# A nanobody against an Acaryochloris conserved domain protein

The target was a conserved domain protein from Acaryochloris.

Target sequence: MAENGVQDRVKLVFSDILDIDLQTISDDLGPDNCDSWDSMNNLRLITALEEEFSISFSMEEISSMVDISRVFELIESKS

Starting nanobody (VHH), numbered sequentially along the chain: EVQLVESGGGLVRAGGSLRLSCAASLRTSSGSISLMGWFRQDPGKEREFVAAILTKNGLSSYPDSVKGRFTISKDNARNAVYLQMNNLKPEDTAVYYCAVDLISSSNRRLYEYWGQGTQVTVSS

This is the structural model for those sequences.
Amino acid sequence: MAENGVQDRVKLVFSDILDIDLQTISDDLGPDNCDSWDSMNNLRLITALEEEFSISFSMEEISSMVDISRVFELIESKS
Amino acid sequence: EVQLVESGGGLVRAGGSLRLSCAASLRTSSGSISLMGWFRQDPGKEREFVAAILTKNGLSSYPDSVKGRFTISKDNARNAVYLQMNNLKPEDTAVYYCAVDLISSSNRRLYEYWGQGTQVTVSS
Repeated sequence: MAENGVQDRVKLVFSDILDIDLQTISDDLGPDNCDSWDSMNNLRLITALEEEFSISFSMEEISSMVDISRVFELIESKS
Repeated sequence: EVQLVESGGGLVRAGGSLRLSCAASLRTSSGSISLMGWFRQDPGKEREFVAAILTKNGLSSYPDSVKGRFTISKDNARNAVYLQMNNLKPEDTAVYYCAVDLISSSNRRLYEYWGQGTQVTVSS
């Protein structure tokens, strides 16, 4: 439940920021397959994730966020 | 909740430069400014994204139309954001708006706040 709790919380943030249905979010969601994941919303996702999980991302970590699965990995490694 | 004060617009010849400034103040709000940025709008058209910067780490983003010519920067001590616009072209003529995102500490939702806009006119 704890690991799934992180991913569920991430997906809720993505659904809210990107204005997409939660049930359409697959583990390979990324800017290349999601039109609403543009450069502005990428910054909004970063800030919303930092607030949701009380963490900070480095610039290197941010540049590595090529899909939602990478986001799961980063957040799990910081908890 | 957030008050924005914009300055720095004006008339400039093509190839010239301008620096826009926007100072943000939080009144008694429960939250933090997470993102600051600039948008522009021609009459009768939709607003166009110009630049944005994360307040925590300074990561910035620009569309191709201004990349390499415009630079956004921040001053956290003054709660301010700046847009340095170099090599200006007539097509950069627009009203430029400062905008901020506030993340409310109570419900973690994003709230957008907008300035009144400042006119930038680039003559050929």

All structures and outcomes described here were predicted by a model, and none was measured.

## The CDR2 and CDR3 loops

The first variant combined K56W in CDR2 with R108N and R109H in CDR3. The parent sequence, meaning the best design so far, had no reliable placement on the target, so the old residues had no known partners. Predicted affinity was lower, and the mutations were dropped. The variant could not be placed reliably either, leaving the cause unclear.

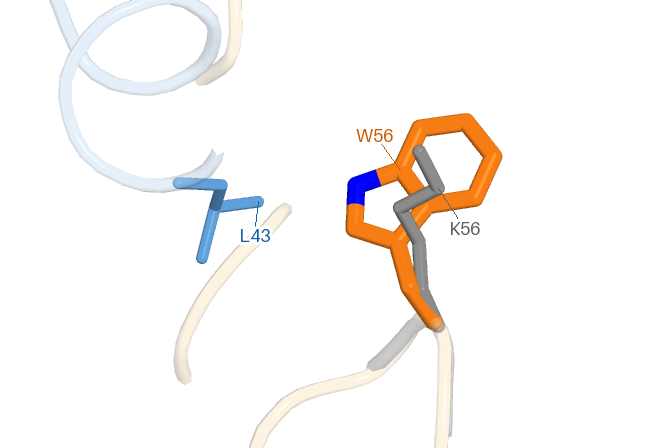
K56W near target Leu43, with the old binder laid onto the new pose, the old side chain gray, the new one orange and target residues blue. Here and below, any dashes link polar atoms that lie close in one sampled model; the discussion ignores those that don't recur across predictions.

L59E put an acid in place of a CDR2 leucine whose contacts were unknown. This mutation was expected to reduce affinity and was discarded. Glutamate is costly to bury, but without a dependable structure that explanation was only a guess.

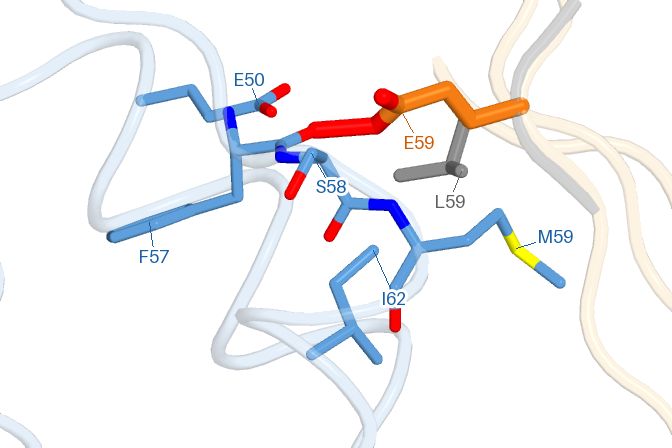
L59E with target Glu50, Phe57, Met59 and Ile62, the old binder laid onto the new pose.

K56R exchanged one positive side chain for another, again at a position with no established partner. Predicted affinity was essentially unchanged. The binding mode remained uncertain, and the parent sequence kept Lys56.

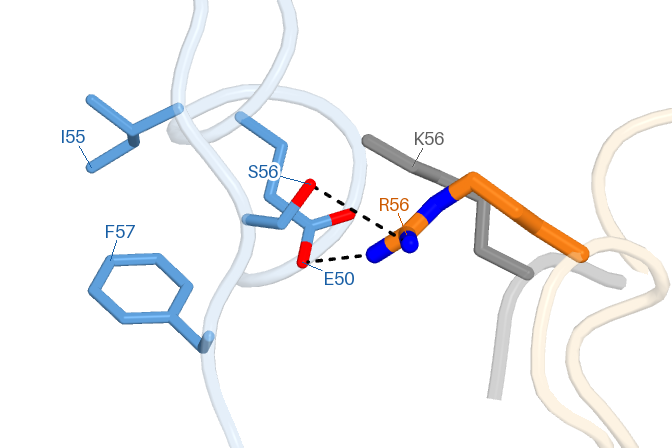
K56R with target Glu50, Ile55, Ser56 and Phe57.

The next variant spanned all three loops, with S34H in CDR1, L59R and S61N in CDR2, and D101E in CDR3. None of the original residues had assignable contacts. By the model, it was less likely to bind, and it was set aside. No trustworthy complex emerged to show which mutation mattered.

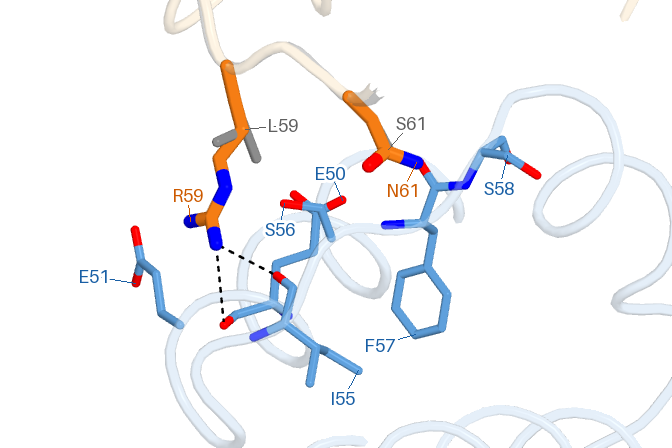
L59R and S61N near target Glu50, Glu51 and Phe57, with the old binder laid onto the new pose.

K56W was then made alone, replacing the flexible lysine, still without a known partner, with a bulky aromatic ring. Predicted affinity fell, so it was not kept. Tryptophan was therefore unfavorable by itself and may have contributed to the first variant's result, although no contacts explained why.

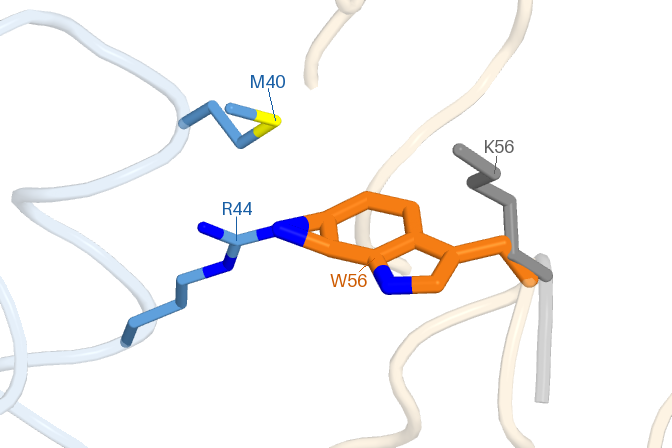
K56W near target Met40 and Arg44, with the old binder laid onto the new pose.

K56H and S61M in CDR2 came together with I103K and R109K in CDR3, all at positions whose contacts were undefined. The combination was expected to reduce affinity and was abandoned. Its placement was also uncertain, and the effects could not be separated.

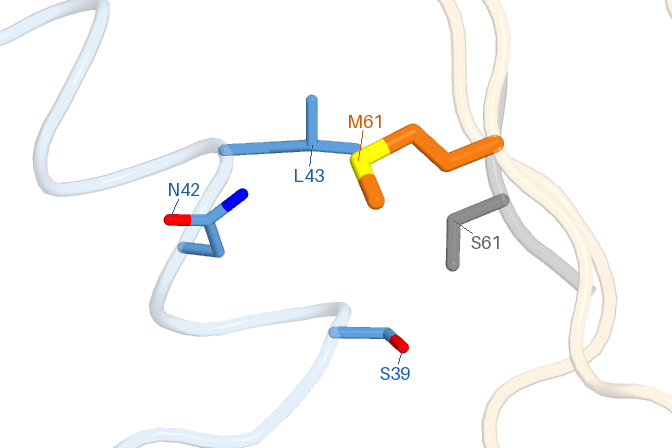
S61M with target Ser39, Asn42 and Leu43.

L110S swapped a CDR3 leucine, with no identified partner, for a small polar residue. The variant was about as likely to bind, by the model, and Leu110 stayed. With neither design docked convincingly, this said little about the position.

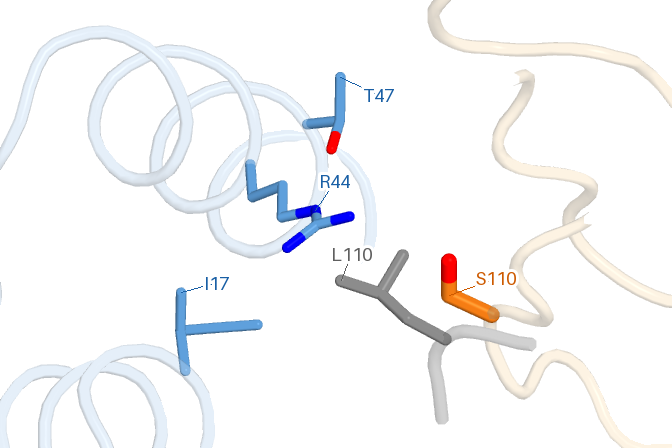
L110S with target Ile17, Arg44 and Thr47.

## The target surface around Leu43 and Met59

L35I in CDR1, N57L in CDR2 and S104D in CDR3 were introduced together, replacing residues with no defined contacts. Predicted affinity was higher, and this variant became the parent sequence.

It also gave the first credible complex. The binder's Ile35 lay against Met40, Leu43, Arg44 and Thr47 on a target helix, and its Leu57 met the target's Met59. Asp104 made no consistent contact. Added nonpolar packing plausibly helped seat the nanobody, but no mutation could be credited individually.

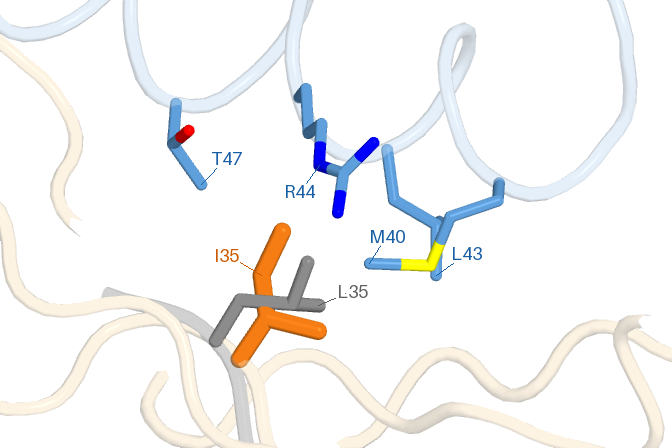
L35I with target Met40, Leu43, Arg44 and Thr47.

L54D placed an acid in CDR2, where the binder's Leu54 rested on the target's Leu43. Predicted affinity was much lower, and the mutation was rejected. The complex could no longer be modelled with confidence. Aspartate probably lost favorable interactions with water and gained nothing in return from a hydrocarbon neighbor.

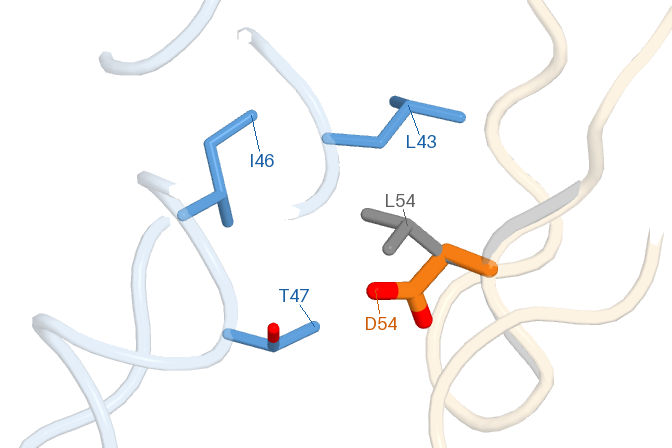
L54D near target Leu43, Ile46 and Thr47, with the variant laid onto the earlier design's pose.

L110F enlarged the CDR3 leucine that contacted the target's Ile17 and Arg44. Predicted affinity hardly moved, so the parent sequence was retained. The ring kept those partners and also reached the target's Thr47 and Ala48, a reminder that touching more surface need not improve a design.

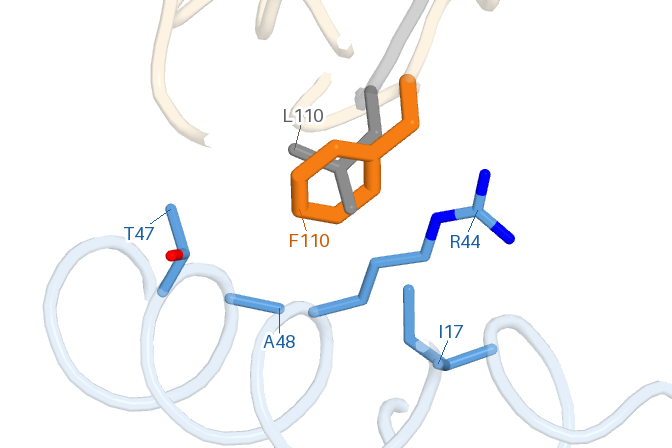
L110F with target Ile17, Arg44, Thr47 and Ala48.

L59E was tried again, now with the binder's Leu59 nestled against the target's Leu43, Met59 and Ile62. It was expected to reduce affinity sharply and was discarded. The variant had no reliable binding mode. A charge probably suited this hydrophobic patch poorly, consistent with the earlier variants carrying glutamate or arginine here.

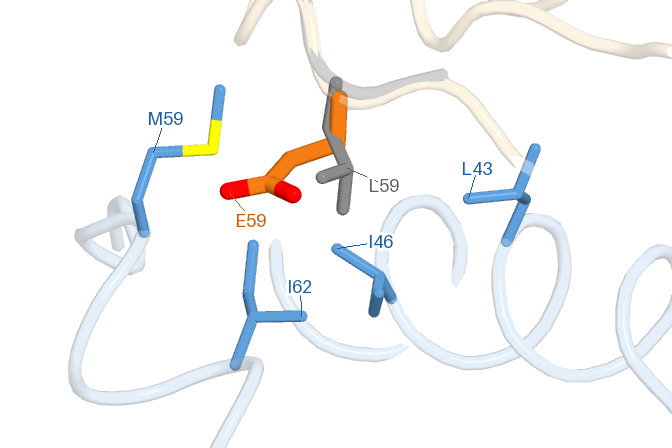
L59E near target Leu43, Ile46, Met59 and Ile62, with the variant laid onto the earlier design's pose.

## CDR2 and the target's Glu50

K56L and G58W in CDR2 were combined with R109H in CDR3. The binder's Lys56 only grazed the target's Glu50, Gly58 brushed the target's Met59, and Arg109 had no stable partner. By the model, the variant was far less likely to bind, and it was dropped. Its position on the target became uncertain. Losing the charge near Glu50 or crowding the loop with tryptophan could each have contributed.

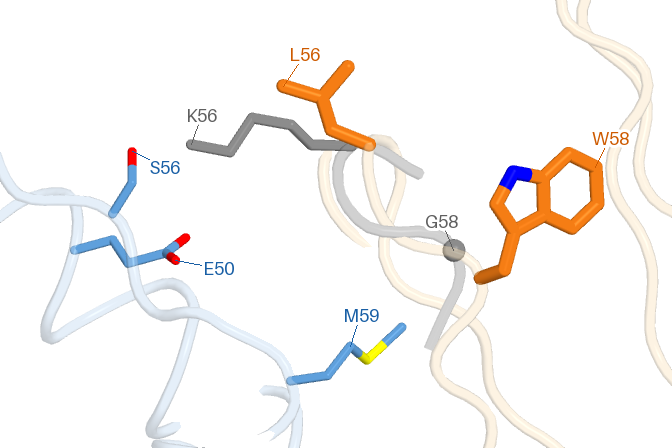
K56L and G58W near target Glu50, Ser56 and Met59, with the variant laid onto the earlier design's pose.

K56R returned on the current parent sequence, whose lysine made only marginal contact with the target's Glu50. This time it was expected to enhance affinity, and it was carried forward.

Arg56 formed a salt bridge with Glu50, leaned on Ser56 in a target loop and hydrogen-bonded to the backbone of the target's Phe57. Its long side chain and broad guanidinium group probably let it engage both an acid and a backbone. The earlier neutral result suggested that this advantage depended on the rest of the nanobody being seated.

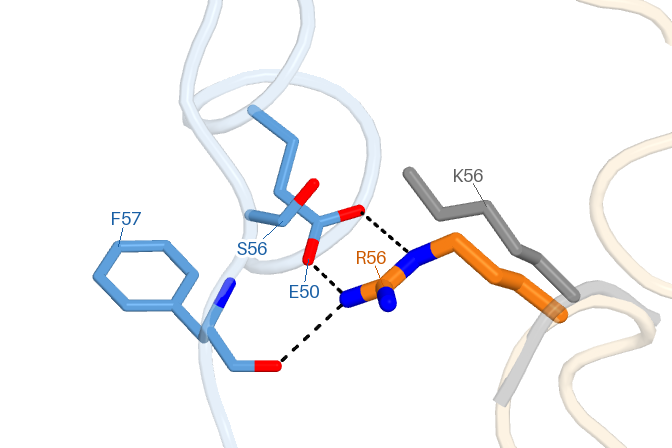
K56R with target Glu50, Ser56 and Phe57.

## The target helix from Met40 to Glu51

L54Q introduced an uncharged polar residue where the binder's Leu54 now contacted the target's Leu43 and Ile46. Predicted affinity was lower, and leucine was kept. Gln54 only skimmed the target's Leu43, Ile46, Thr47 and Glu50, while the binder's Ile103 lost contact with Thr47. Together with L54D, this suggested that polarity was unwelcome here, and charge especially so.

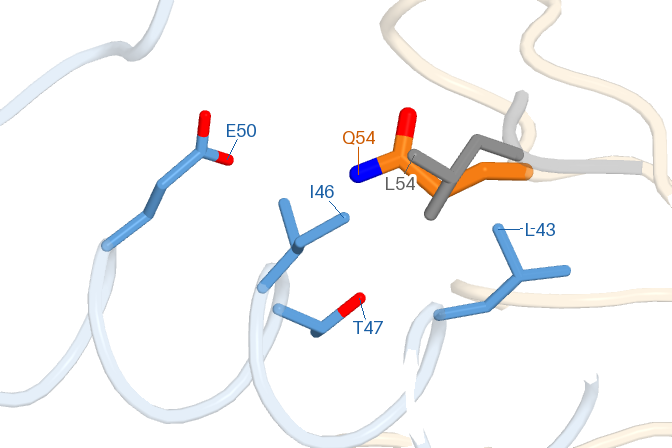
L54Q with target Leu43, Ile46, Thr47 and Glu50.

I35L and L57N restored two starting residues, alongside D101W in CDR3. The binder's Ile35 had contacted the target's Met40, Leu43 and Arg44, Leu57 had touched Met59, and Asp101 had formed a salt bridge with Arg44. Predicted affinity dropped steeply, and the variant was rejected. No dependable complex remained. The result fitted a role for Ile35 and Leu57, but the bulky tryptophan or the missing salt bridge could also have been responsible.

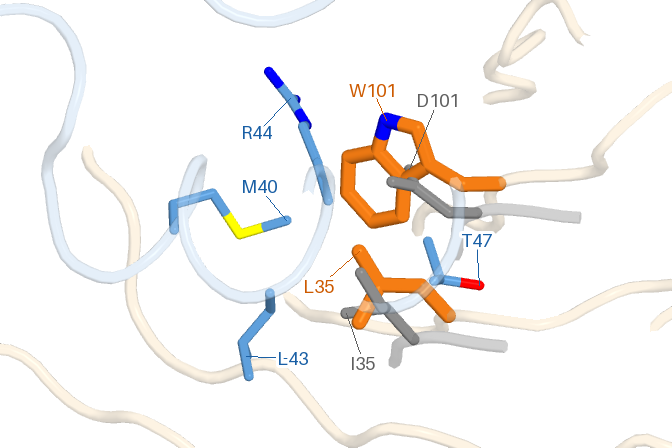
I35L and D101W with target Met40, Leu43, Arg44 and Thr47.

## Binder positions 59 and 103

L59F put an aromatic ring in place of the leucine lying against the target's Leu43, Met59 and Ile62. The variant was more likely to bind, by the model, and became the parent sequence.

Phe59 kept the same partners, perhaps covering the hydrophobic patch more fully. Elsewhere, the binder's framework residue Phe49 gained contact with the target's Ser39, and the binder's Arg108 no longer sat close to the like-charged Arg9 of the target. Some of the benefit may thus have been indirect.

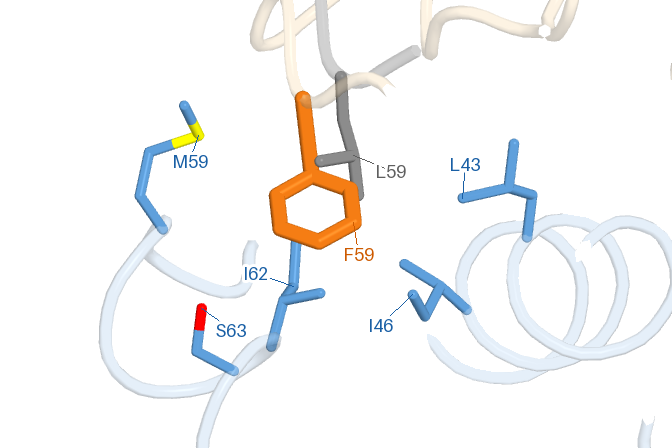
L59F with target Leu43, Ile46, Met59 and Ile62.

I103P replaced the CDR3 isoleucine that rested on the target's Thr47 and Glu51. It was expected to reduce affinity greatly and was not adopted. The model could no longer place the nanobody reliably. Proline restricts the backbone and lacks an amide hydrogen, so it may have distorted CDR3 in this particular sequence.

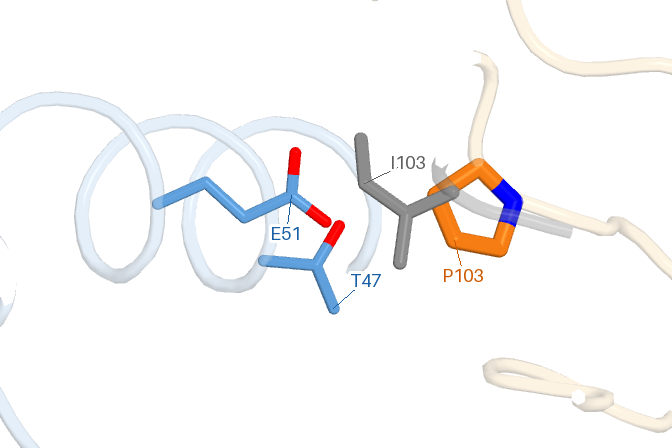
I103P with target Thr47 and Glu51.

F59L and S60A in CDR2 were then combined with D101I and I103P in CDR3. The binder's Phe59 had contacted the target's Leu43, Met59 and Ile62, while Ser60 had no steady partner. Asp101 had paired with the target's Arg44, and Ile103 had touched Thr47 and Glu51. Predicted affinity was higher, and all four mutations were kept.

Leu59 retained the target's Leu43 and Met59, Ala60 made no lasting contact, and Ile101 only brushed Met40 and Arg44. Pro103 sat against Thr47 and Glu51, as isoleucine had. The binder's Ala52, Ser61 and Arg108 gained contacts with the target's Met40, Ser39 and Leu12, respectively. Meanwhile, the binder's Phe49 lost Ser39, and its Leu54 lost Leu43 and Ile46.

These shifts suggested a slightly reseated nanobody. A different neighbor at position 101 may have let CDR3 accommodate proline, but no variant isolated that effect, and the contacts did not fully explain the gain.

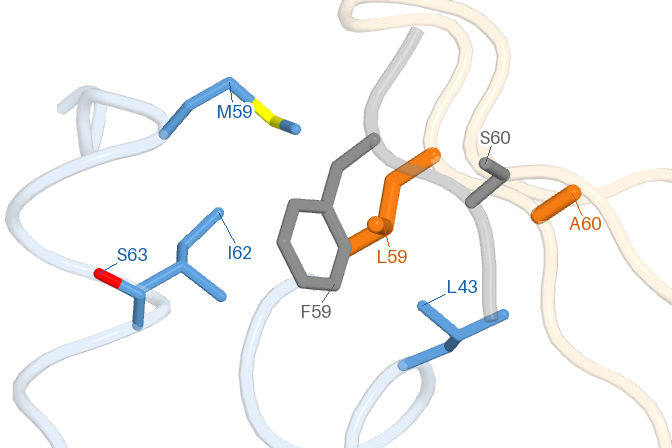
F59L and S60A with target Leu43, Met59, Ile62 and Ser63.

## The whole interface

This last variant was the best overall. It carried L35I, K56R, N57L, S60A, D101I, I103P and S104D, and its predicted affinity was far higher than that of the starting nanobody. Confidence in its interface was moderate.

Final sequence: EVQLVESGGGLVRAGGSLRLSCAASLRTSSGSISIMGWFRQDPGKEREFVAAILTRLGLASYPDSVKGRFTISKDNARNAVYLQMNNLKPEDTAVYYCAVILPDSSNRRLYEYWGQGTQVTVSS

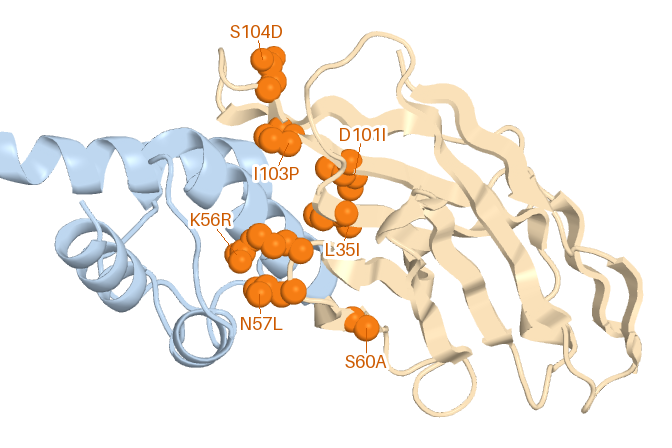
The final complex, with the target pale blue, the binder pale orange and side chains that differ from the start as orange spheres.

The predictions favored nonpolar coverage of the target's Met40, Leu43 and Met59. The binder's Ile35 contacted Leu43 and Arg44, Leu57 met Met59, and position 59 bridged Leu43 and Met59. Phenylalanine was preferred there as a single mutation, although leucine served in the final combination. The binder's Phe39, Phe49 and Ala52 surrounded Met40, while Leu110 lay against Ile17, Arg44 and Ala48 and gained nothing from enlargement to phenylalanine.

Around that core, the model favored complementary charges. The best-supported choice was arginine at binder position 56, reaching the target's Glu50 and the Phe57 backbone. The binder's Glu112 also paired with the target's Arg44, and its Arg108 with Glu52, though Arg108 again lay near the target's Arg9.

The predictions argued against acids at binder positions 54 and 59, glutamine at 54 and, in the starting sequence, tryptophan at 56. Proline at 103 was favored only with its accompanying mutations, so it should not be expected to help alone.